Side-chain recognition between a nanobody and an RNA-binding protein

The target was an RNA-binding protein, or possibly one domain of it, with this sequence: MVKPSGFLNEHLDEKVELLLKDGSTIEGTLIGYDDHMNLVLEDSEEKKKDKHRRIGTIVLRGNNVVTINPA

The binder was a 121-residue nanobody that began as: QVQLVESGGGLVQPGGSLRLSCAASGISDNHTLTGWYRQAPGKQRELVARSLFGFFKNYADSVKGRFTISRDNDKSTVYLQMNSLKPEDTAVYYCNIRDPTDDSPDKPNSWGQGTQVTVSS

Predicted complex (target, then binder):
């Protein structure tokens, strides 16, 4: 069985793209995660509709994330 | 300017233990991303263990269950406890400590001299 934490561990310090439940996308560098799939990203950018904004370092709760892709 | 000094390396037999220390002068803040890395001859430096904000901890698969990252109470020293050491753990070990919430364009990103760990019979 492939566990999601193995994917996250392989992509530490790499850019990832997150699709959130509200339809927005966040791209940032993965610098940490925990057993509950909470994520910490740095140098993050949020894309919502046609707007982009830099949001810096953020902690995302795992229950808000729909997909995680390599960027 | 931050100065990183690693220590605690040495020669140890397989199955032994070592505790590495990283003294970080010039850092007084507990909002840090702390990492231990290692580099064997002819190989790229790799992440071994990471602690973010004191509670997001991640380890390379090759060291899970054997290595533990920690920090002392005054937060000036970071440790890597290495148990059940194997010959493949032989490398120079480096620490890196930074504040990931500091987006200053001029923040330094430097490495210390490292501390040699050699595991052989």
């Amino acid at each position: 069985m492939v566990k999601p934490s193995g994917f996250l561990n392989e992509h530490l310090d790499e850019k990832v793209e997150l699709l959130l439940k509200d339809g927005s996308t966040i791209e940032g560098t993965l610098i940490g995660y925990d057993d509950h799939m909470n994520l910490v990203l740095e140098d993050s950018e949020e894309k919502k509709k046609d707007k982009h904004r830099r949001i810096g370092t953020i902690v995302l709760r795992g229950n808000n994330v729909v997909t995680i892709n390599p960027a | 300017q931050v100065q990183l000094v690693e220590s605690g390396g040495g020669l140890v037999q397989p199955g032994g233990s070592l505790r590495l220390s990283c003294a970080a002068s010039g850092i007084s803040d507990n909002h840090t991303l702390t990492g231990w890395y290692r580099q064997a001859p002819g190989k790229q430096r790799e992440l071994v263990a990471r602690s973010l904000f004191g509670f997001f901890k991640n380890y390379a698969d090759s060291v899970k269950g054997r290595f533990t990252i920690s920090r002392d109470n005054d937060k000036s020293t970071v440790y890597l406890q290495m148990n059940s050491l194997k010959p493949e753990d032989t490398a120079v070990y480096y620490c890196n400590i930074r504040d990931p919430t500091d987006d200053s364009p001029d923040k330094p990103n430097s490495w210390g001299q490292g501390t040699q760990v050699t595991v052989s019979s």

The site lay mostly on strands, where the target's hydrophobic Ile31, Tyr33 and Val40 were accompanied by acidic Asp13, Asp34 and Glu42. The nanobody met it with its second and third binding loops, CDR2 and CDR3. Numbering is sequential along each chain, not by an antibody scheme, and residues are the binder's unless assigned to the target. All structures and outcomes were computed predictions, not laboratory measurements. Each variant was made from the best design so far, called the parent.

Asp103Gly, in CDR3, amounted to a neutral change in predicted binding. Neither residue held a steady contact with the target, so there was apparently little to lose.

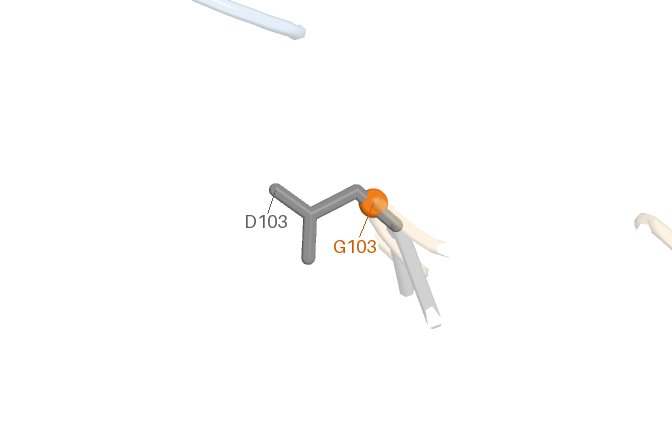
Asp103Gly, with no target residue near enough to draw; close-ups show old side chains in gray, new ones in orange and target residues in blue. Here and below, any dashes link polar atoms that lie close in one sampled model; the discussion ignores those that don't recur across predictions.

As for Arg98Asn, the nanobody was predicted to bind worse. Arg98 in CDR3 had formed a salt bridge with target Glu42, which a short, neutral amide cannot reproduce. The variant could not be placed reliably on the target.

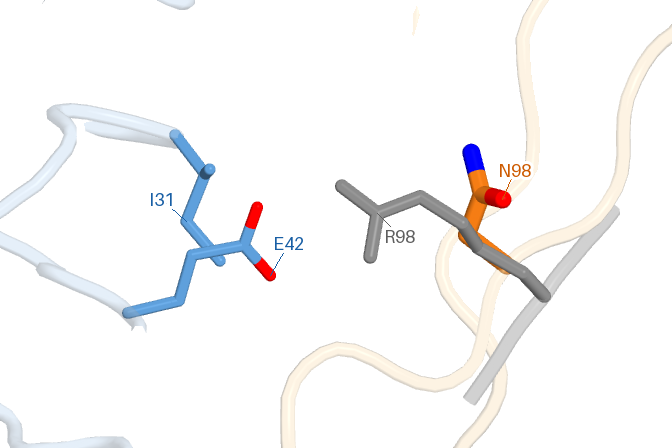
Arg98Asn laid onto the parent's pose, with target Ile31 and Glu42.

The predicted outcome for Arg98Lys was a loss of affinity, again without a dependable pose. Lysine kept the positive charge, so pairing with target Glu42 probably also required arginine's reach or its broad, hydrogen-bonding guanidinium group.

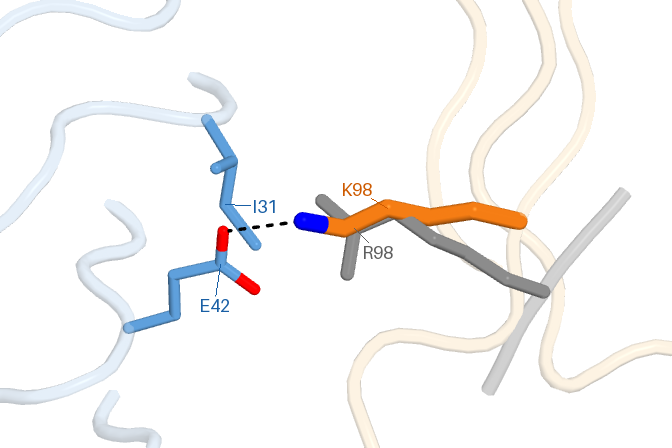
Arg98Lys with target Ile31 and Glu42.

Leu52Val/Thr101Arg seemed to help modelled binding greatly. In CDR2, Leu52 had rested against target Ile31 and Val40, whereas valine retained only Ile31. In CDR3, Arg101 lay against target Thr57, as threonine had. Elsewhere, Lys107 gained a salt bridge to target Asp43, and Pro100 left target Ile31. Added positive charge may have suited the acidic site, but neither edit was tested alone. This variant became the parent.

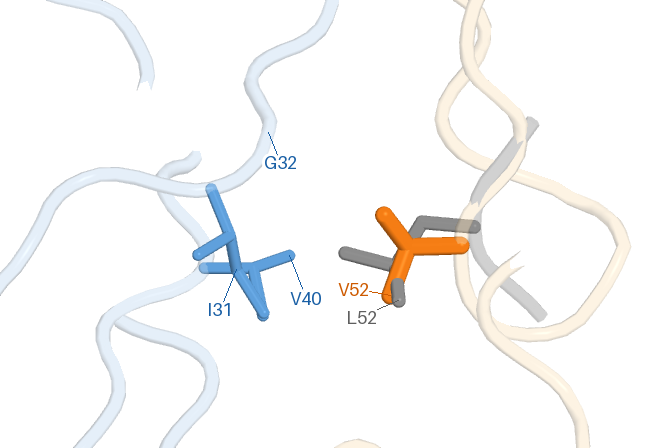
Leu52Val with target Ile31, Gly32 and Val40.

With Asp29Ile/Asp103Gly installed, the nanobody was predicted to be a far inferior binder. Neither position 29, in CDR1, nor position 103 had a steady target contact before or after. Yet Asn58 lost its packing against target Leu12 and the Lys107 bridge disappeared, while Pro100 returned to target Ile31, suggesting an indirect effect.

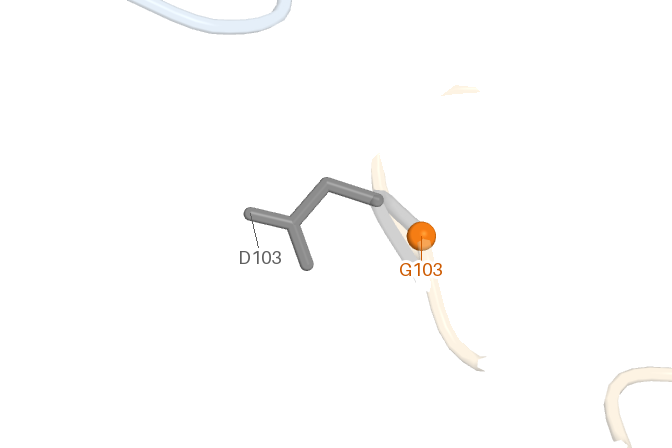
Asp103Gly, with no target residue near enough to draw.

Ser28Thr/Lys107Gly was a predicted setback. Position 28 in CDR1 made no lasting contact with either side chain. Glycine removed the CDR3 salt bridge to target Asp43, and Asn58 again parted from target Leu12. The lost charge pair was a plausible cause, though it was not isolated.

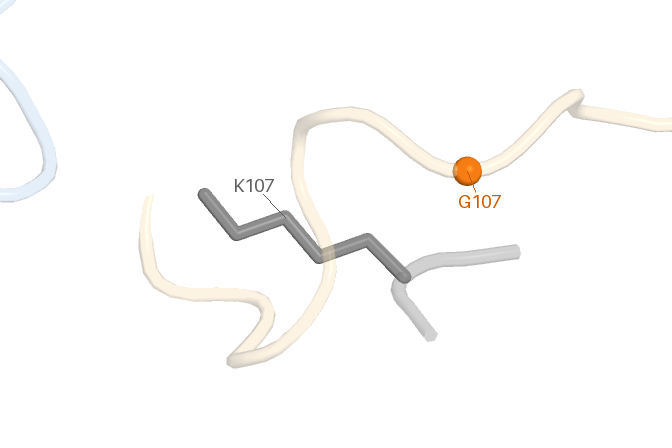
Lys107Gly, with the parent laid onto the new pose and no target residue in drawing range.

With Asp29Ile alone, the nanobody ended up binding far worse in the prediction. Position 29 still made no steady contact, but the Asn58 packing on target Leu12 and the Lys107 bridge were lost, while Val52 reached target Val40 and Pro100 reached target Ile31. This edit could therefore account for the earlier pair's decline. Aspartate may have supported the loop's shape, although the contacts did not show how.

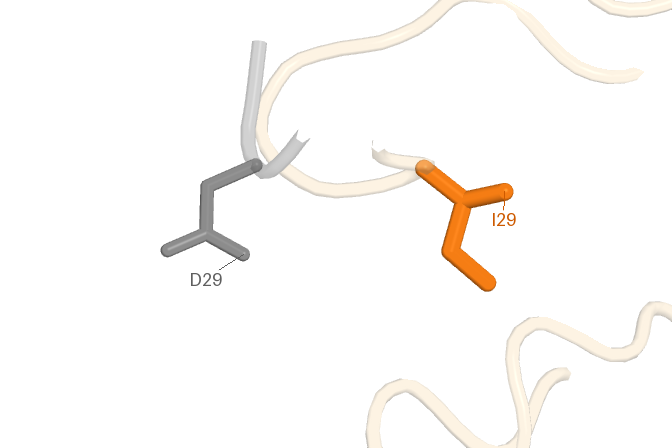
Asp29Ile, with the parent laid onto the new pose and no target residue in drawing range.

For Pro108Leu, the prediction was essentially no change in affinity. Neither residue engaged the target steadily, and CDR3 apparently did not need proline's rigidity here. The parent was retained.

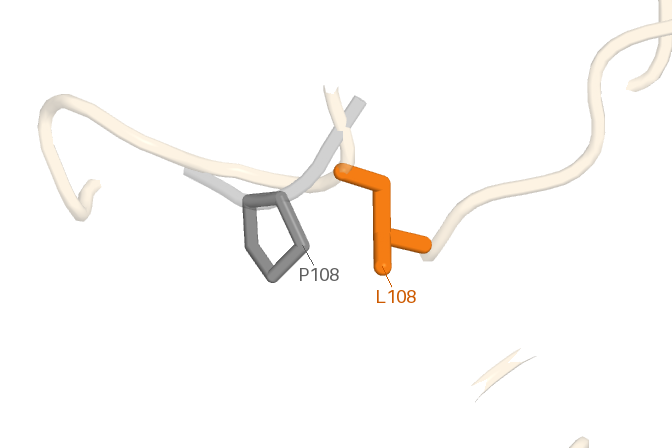
Pro108Leu, with no target residue near enough to draw.

Phe56Leu/Lys107Asn appeared to hurt predicted binding severely. Phe56 in CDR2 had nestled against target Tyr33, Asp34, Asn38, Val40 and Val59, while Lys107 had paired with target Asp43. No convincing pose remained. Leucine lacks the broad aromatic face and asparagine lacks the charge, so either edit could have contributed.

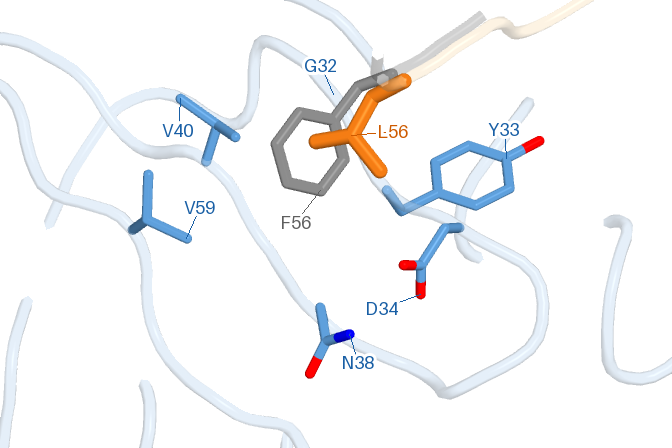
Phe56Leu with target Gly32, Tyr33, Asp34, Asn38, Val40 and Val59.

With Lys57Ile in place, the nanobody was predicted to be a superior binder. Both side chains at this CDR2 position only grazed target Tyr33. However, neighbouring Phe56 gained packing against target Gly32, and framework Tyr37 gained a hydrogen bond to target Asp13. The β-branched isoleucine may have steadied an extended backbone and so seated other residues better. The edit was carried forward with Leu52Val/Thr101Arg as the new parent.

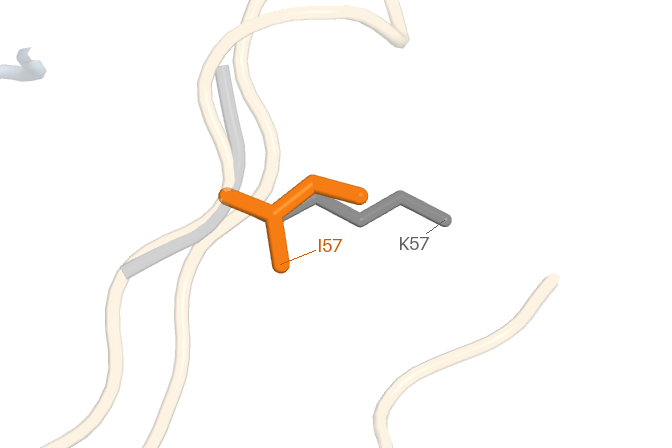
Lys57Ile, with no target residue near enough to draw.

Arg98Tyr/Pro100Arg was a large predicted setback. In the parent, Arg98 had paired with target Glu42 and the Pro100 backbone had hydrogen-bonded to target Thr57; the variant's placement was uncertain. An arginine two positions along evidently did not compensate, and losing proline may also have loosened CDR3.

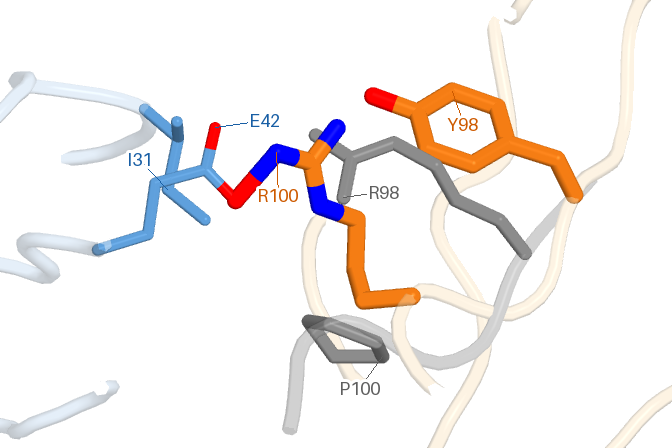
Arg98Tyr/Pro100Arg with target Ile31 and Glu42.

As for Asn58Ser, modelled binding ended up far worse. Asn58 in CDR2 had touched target Leu12 and Tyr33 and hydrogen-bonded to the latter's backbone. Serine kept only the packing on target Tyr33, probably being too short to replace the amide. Tyr37 also lost its bond to target Asp13 and Phe56 its contact with target Asn38, although Leu33 met target Ile31.

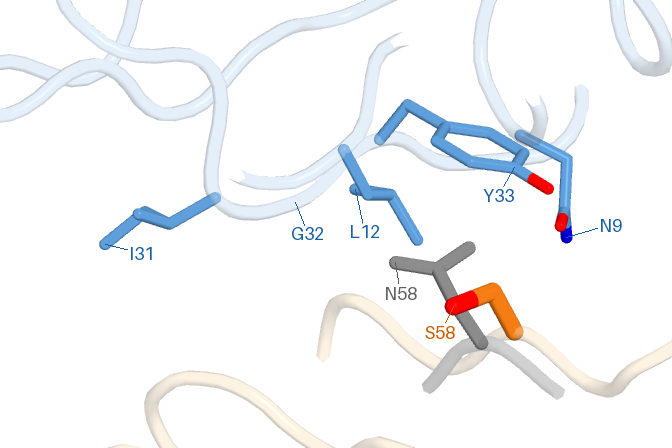
Asn58Ser with target Asn9, Leu12, Ile31, Gly32 and Tyr33.

The computed outcome for Tyr59Thr/Arg101Lys was a loss of affinity. The backbone of Tyr59, in CDR2, had hydrogen-bonded to target Asn9, which threonine merely brushed. Lys101 preserved the contact with target Thr57. Phe56 lost target Gly32, while Lys107 gained a salt bridge to target Glu42. Tyrosine may have helped position its own backbone, but the two edits' effects could not be separated.

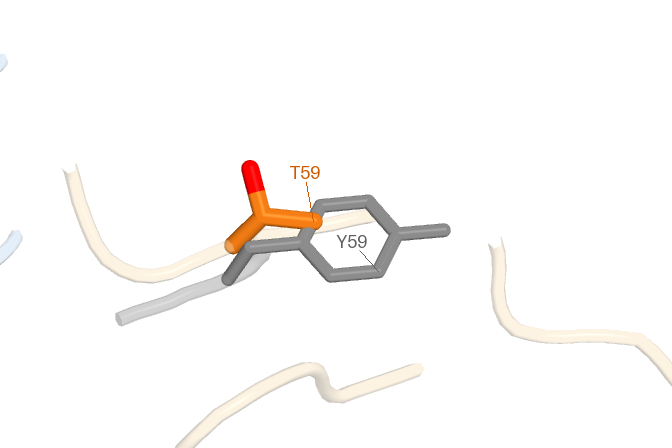
Tyr59Thr, with no target residue near enough to draw.

Asp29Ile/Asp103Gly, repeated on the newer parent, seemed to hurt computed binding greatly. Position 29 remained without a steady partner, glycine gave up Asp103's faint contacts with target Asp43, Gly56 and Thr57, and the Tyr37 hydrogen bond vanished. The earlier single edits pointed to Asp29Ile as the likelier cause.

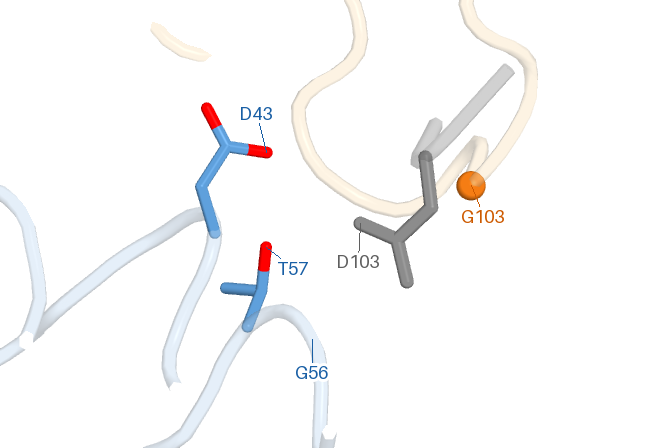
Asp103Gly with target Asp43, Gly56 and Thr57.

With Asp103Glu installed, the nanobody was expected to be a roughly equivalent binder. Glutamate kept the charge and still skimmed target Gly56 and Thr57, though no longer target Asp43. Such glancing contacts apparently mattered little, and the edit was not kept.

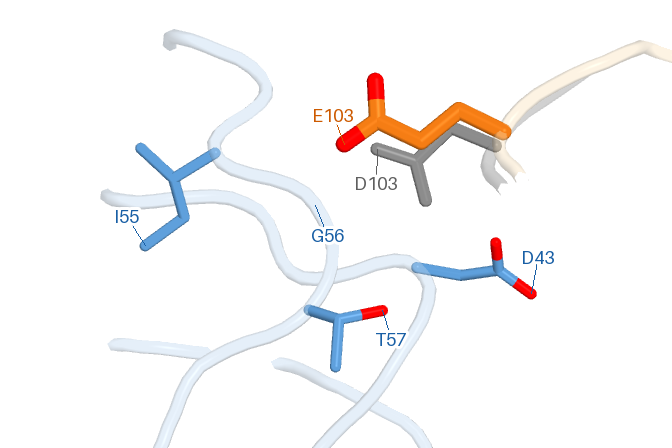
Asp103Glu with target Asp43, Ile55, Gly56 and Thr57.

Asn58Thr amounted to a setback in predicted binding. Like serine, threonine stayed against target Tyr33 but lost both the hydrogen bond to its backbone and the contact with target Leu12. Framework Leu47 also parted from that leucine. A short hydroxyl side chain again seemed a poor substitute for the amide.

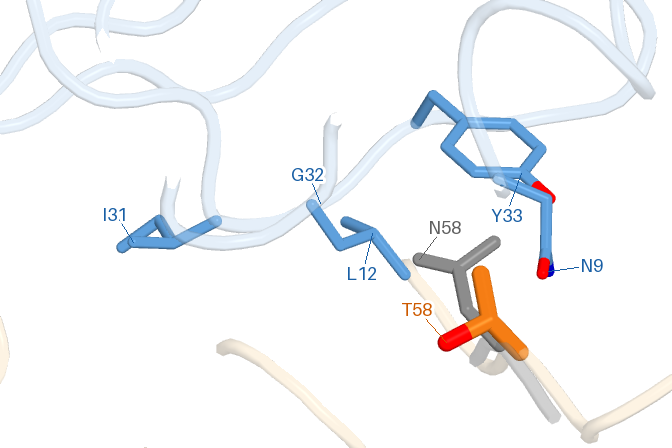
Asn58Thr with target Asn9, Leu12, Ile31, Gly32 and Tyr33.

After Phe56Tyr, the nanobody was predicted to bind far worse. The ring still lay against target Gly32, Tyr33, Asp34, Val40 and Val59, losing only target Asn38, and Leu33 gained target Ile31. These modest changes hardly explained so large a decline. The added hydroxyl may have been crowded, or buried without a partner.

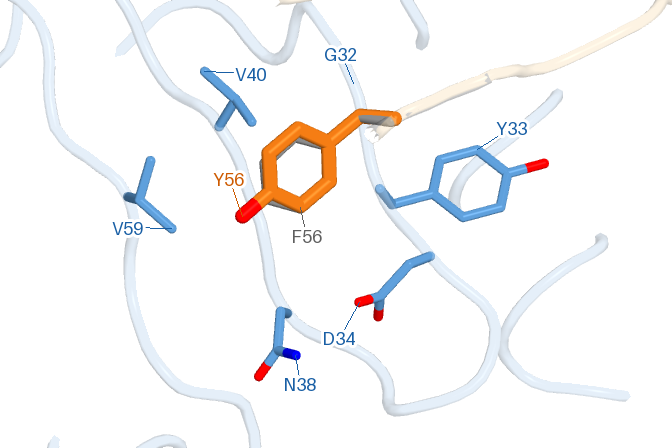
Phe56Tyr with target Gly32, Tyr33, Asp34, Val40 and Val59.

For Arg101His, the prediction was a loss of affinity. Both residues rested on target Thr57, so the contacts offered no explanation. Histidine is shorter and mostly uncharged, and may have complemented the acidic surface less well.

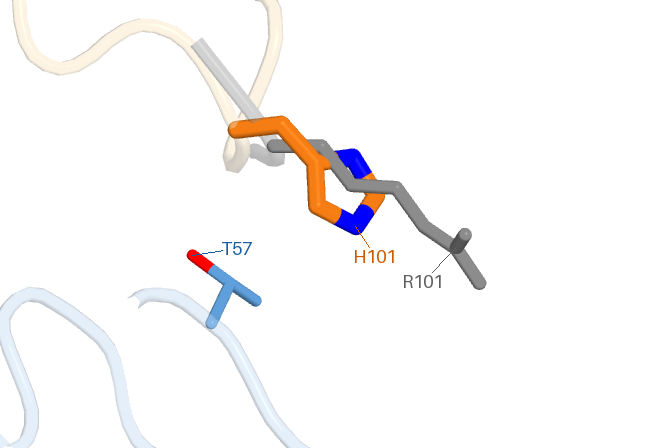
Arg101His with target Thr57.

The best design overall was Leu52Val/Lys57Ile/Thr101Arg, predicted to bind far better than the starting nanobody, with moderate confidence in its modelled interface. Its sequence was: QVQLVESGGGLVQPGGSLRLSCAASGISDNHTLTGWYRQAPGKQRELVARSVFGFFINYADSVKGRFTISRDNDKSTVYLQMNSLKPEDTAVYYCNIRDPRDDSPDKPNSWGQGTQVTVSS

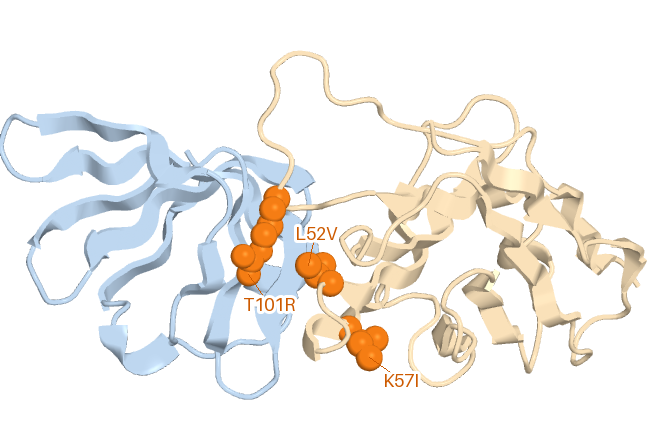
The final complex, with the target pale blue, the binder pale orange and the side chains changed by Leu52Val/Lys57Ile/Thr101Arg as orange spheres.

The predictions favored an interface built around CDR2, with phenylalanine at 56 against the patch around target Tyr33 and Val40, and asparagine at 58 to reach the target backbone. Isoleucine was preferred to lysine between them. Arg50, never edited, paired with target Asp13 and bonded to the backbone of target Ile31. Further support came from Tyr59 at target Asn9, Phe53 at target Val59, and framework Tyr37 and Leu47 at target Asp13 and Leu12. In CDR3, the predictions favored arginine specifically at 98, opposite target Glu42, and arginine at 101, whose gain came jointly with valine at 52.

They disfavored a ring hydroxyl at 56, short hydroxyl side chains at 58, lysine or asparagine at 98, and histidine at 101. Positions 103 and 108 tolerated the edits tried. Lack of contact did not guarantee such freedom, however, since the predictions strongly preferred aspartate to isoleucine at 29, where neither steadily touched the target.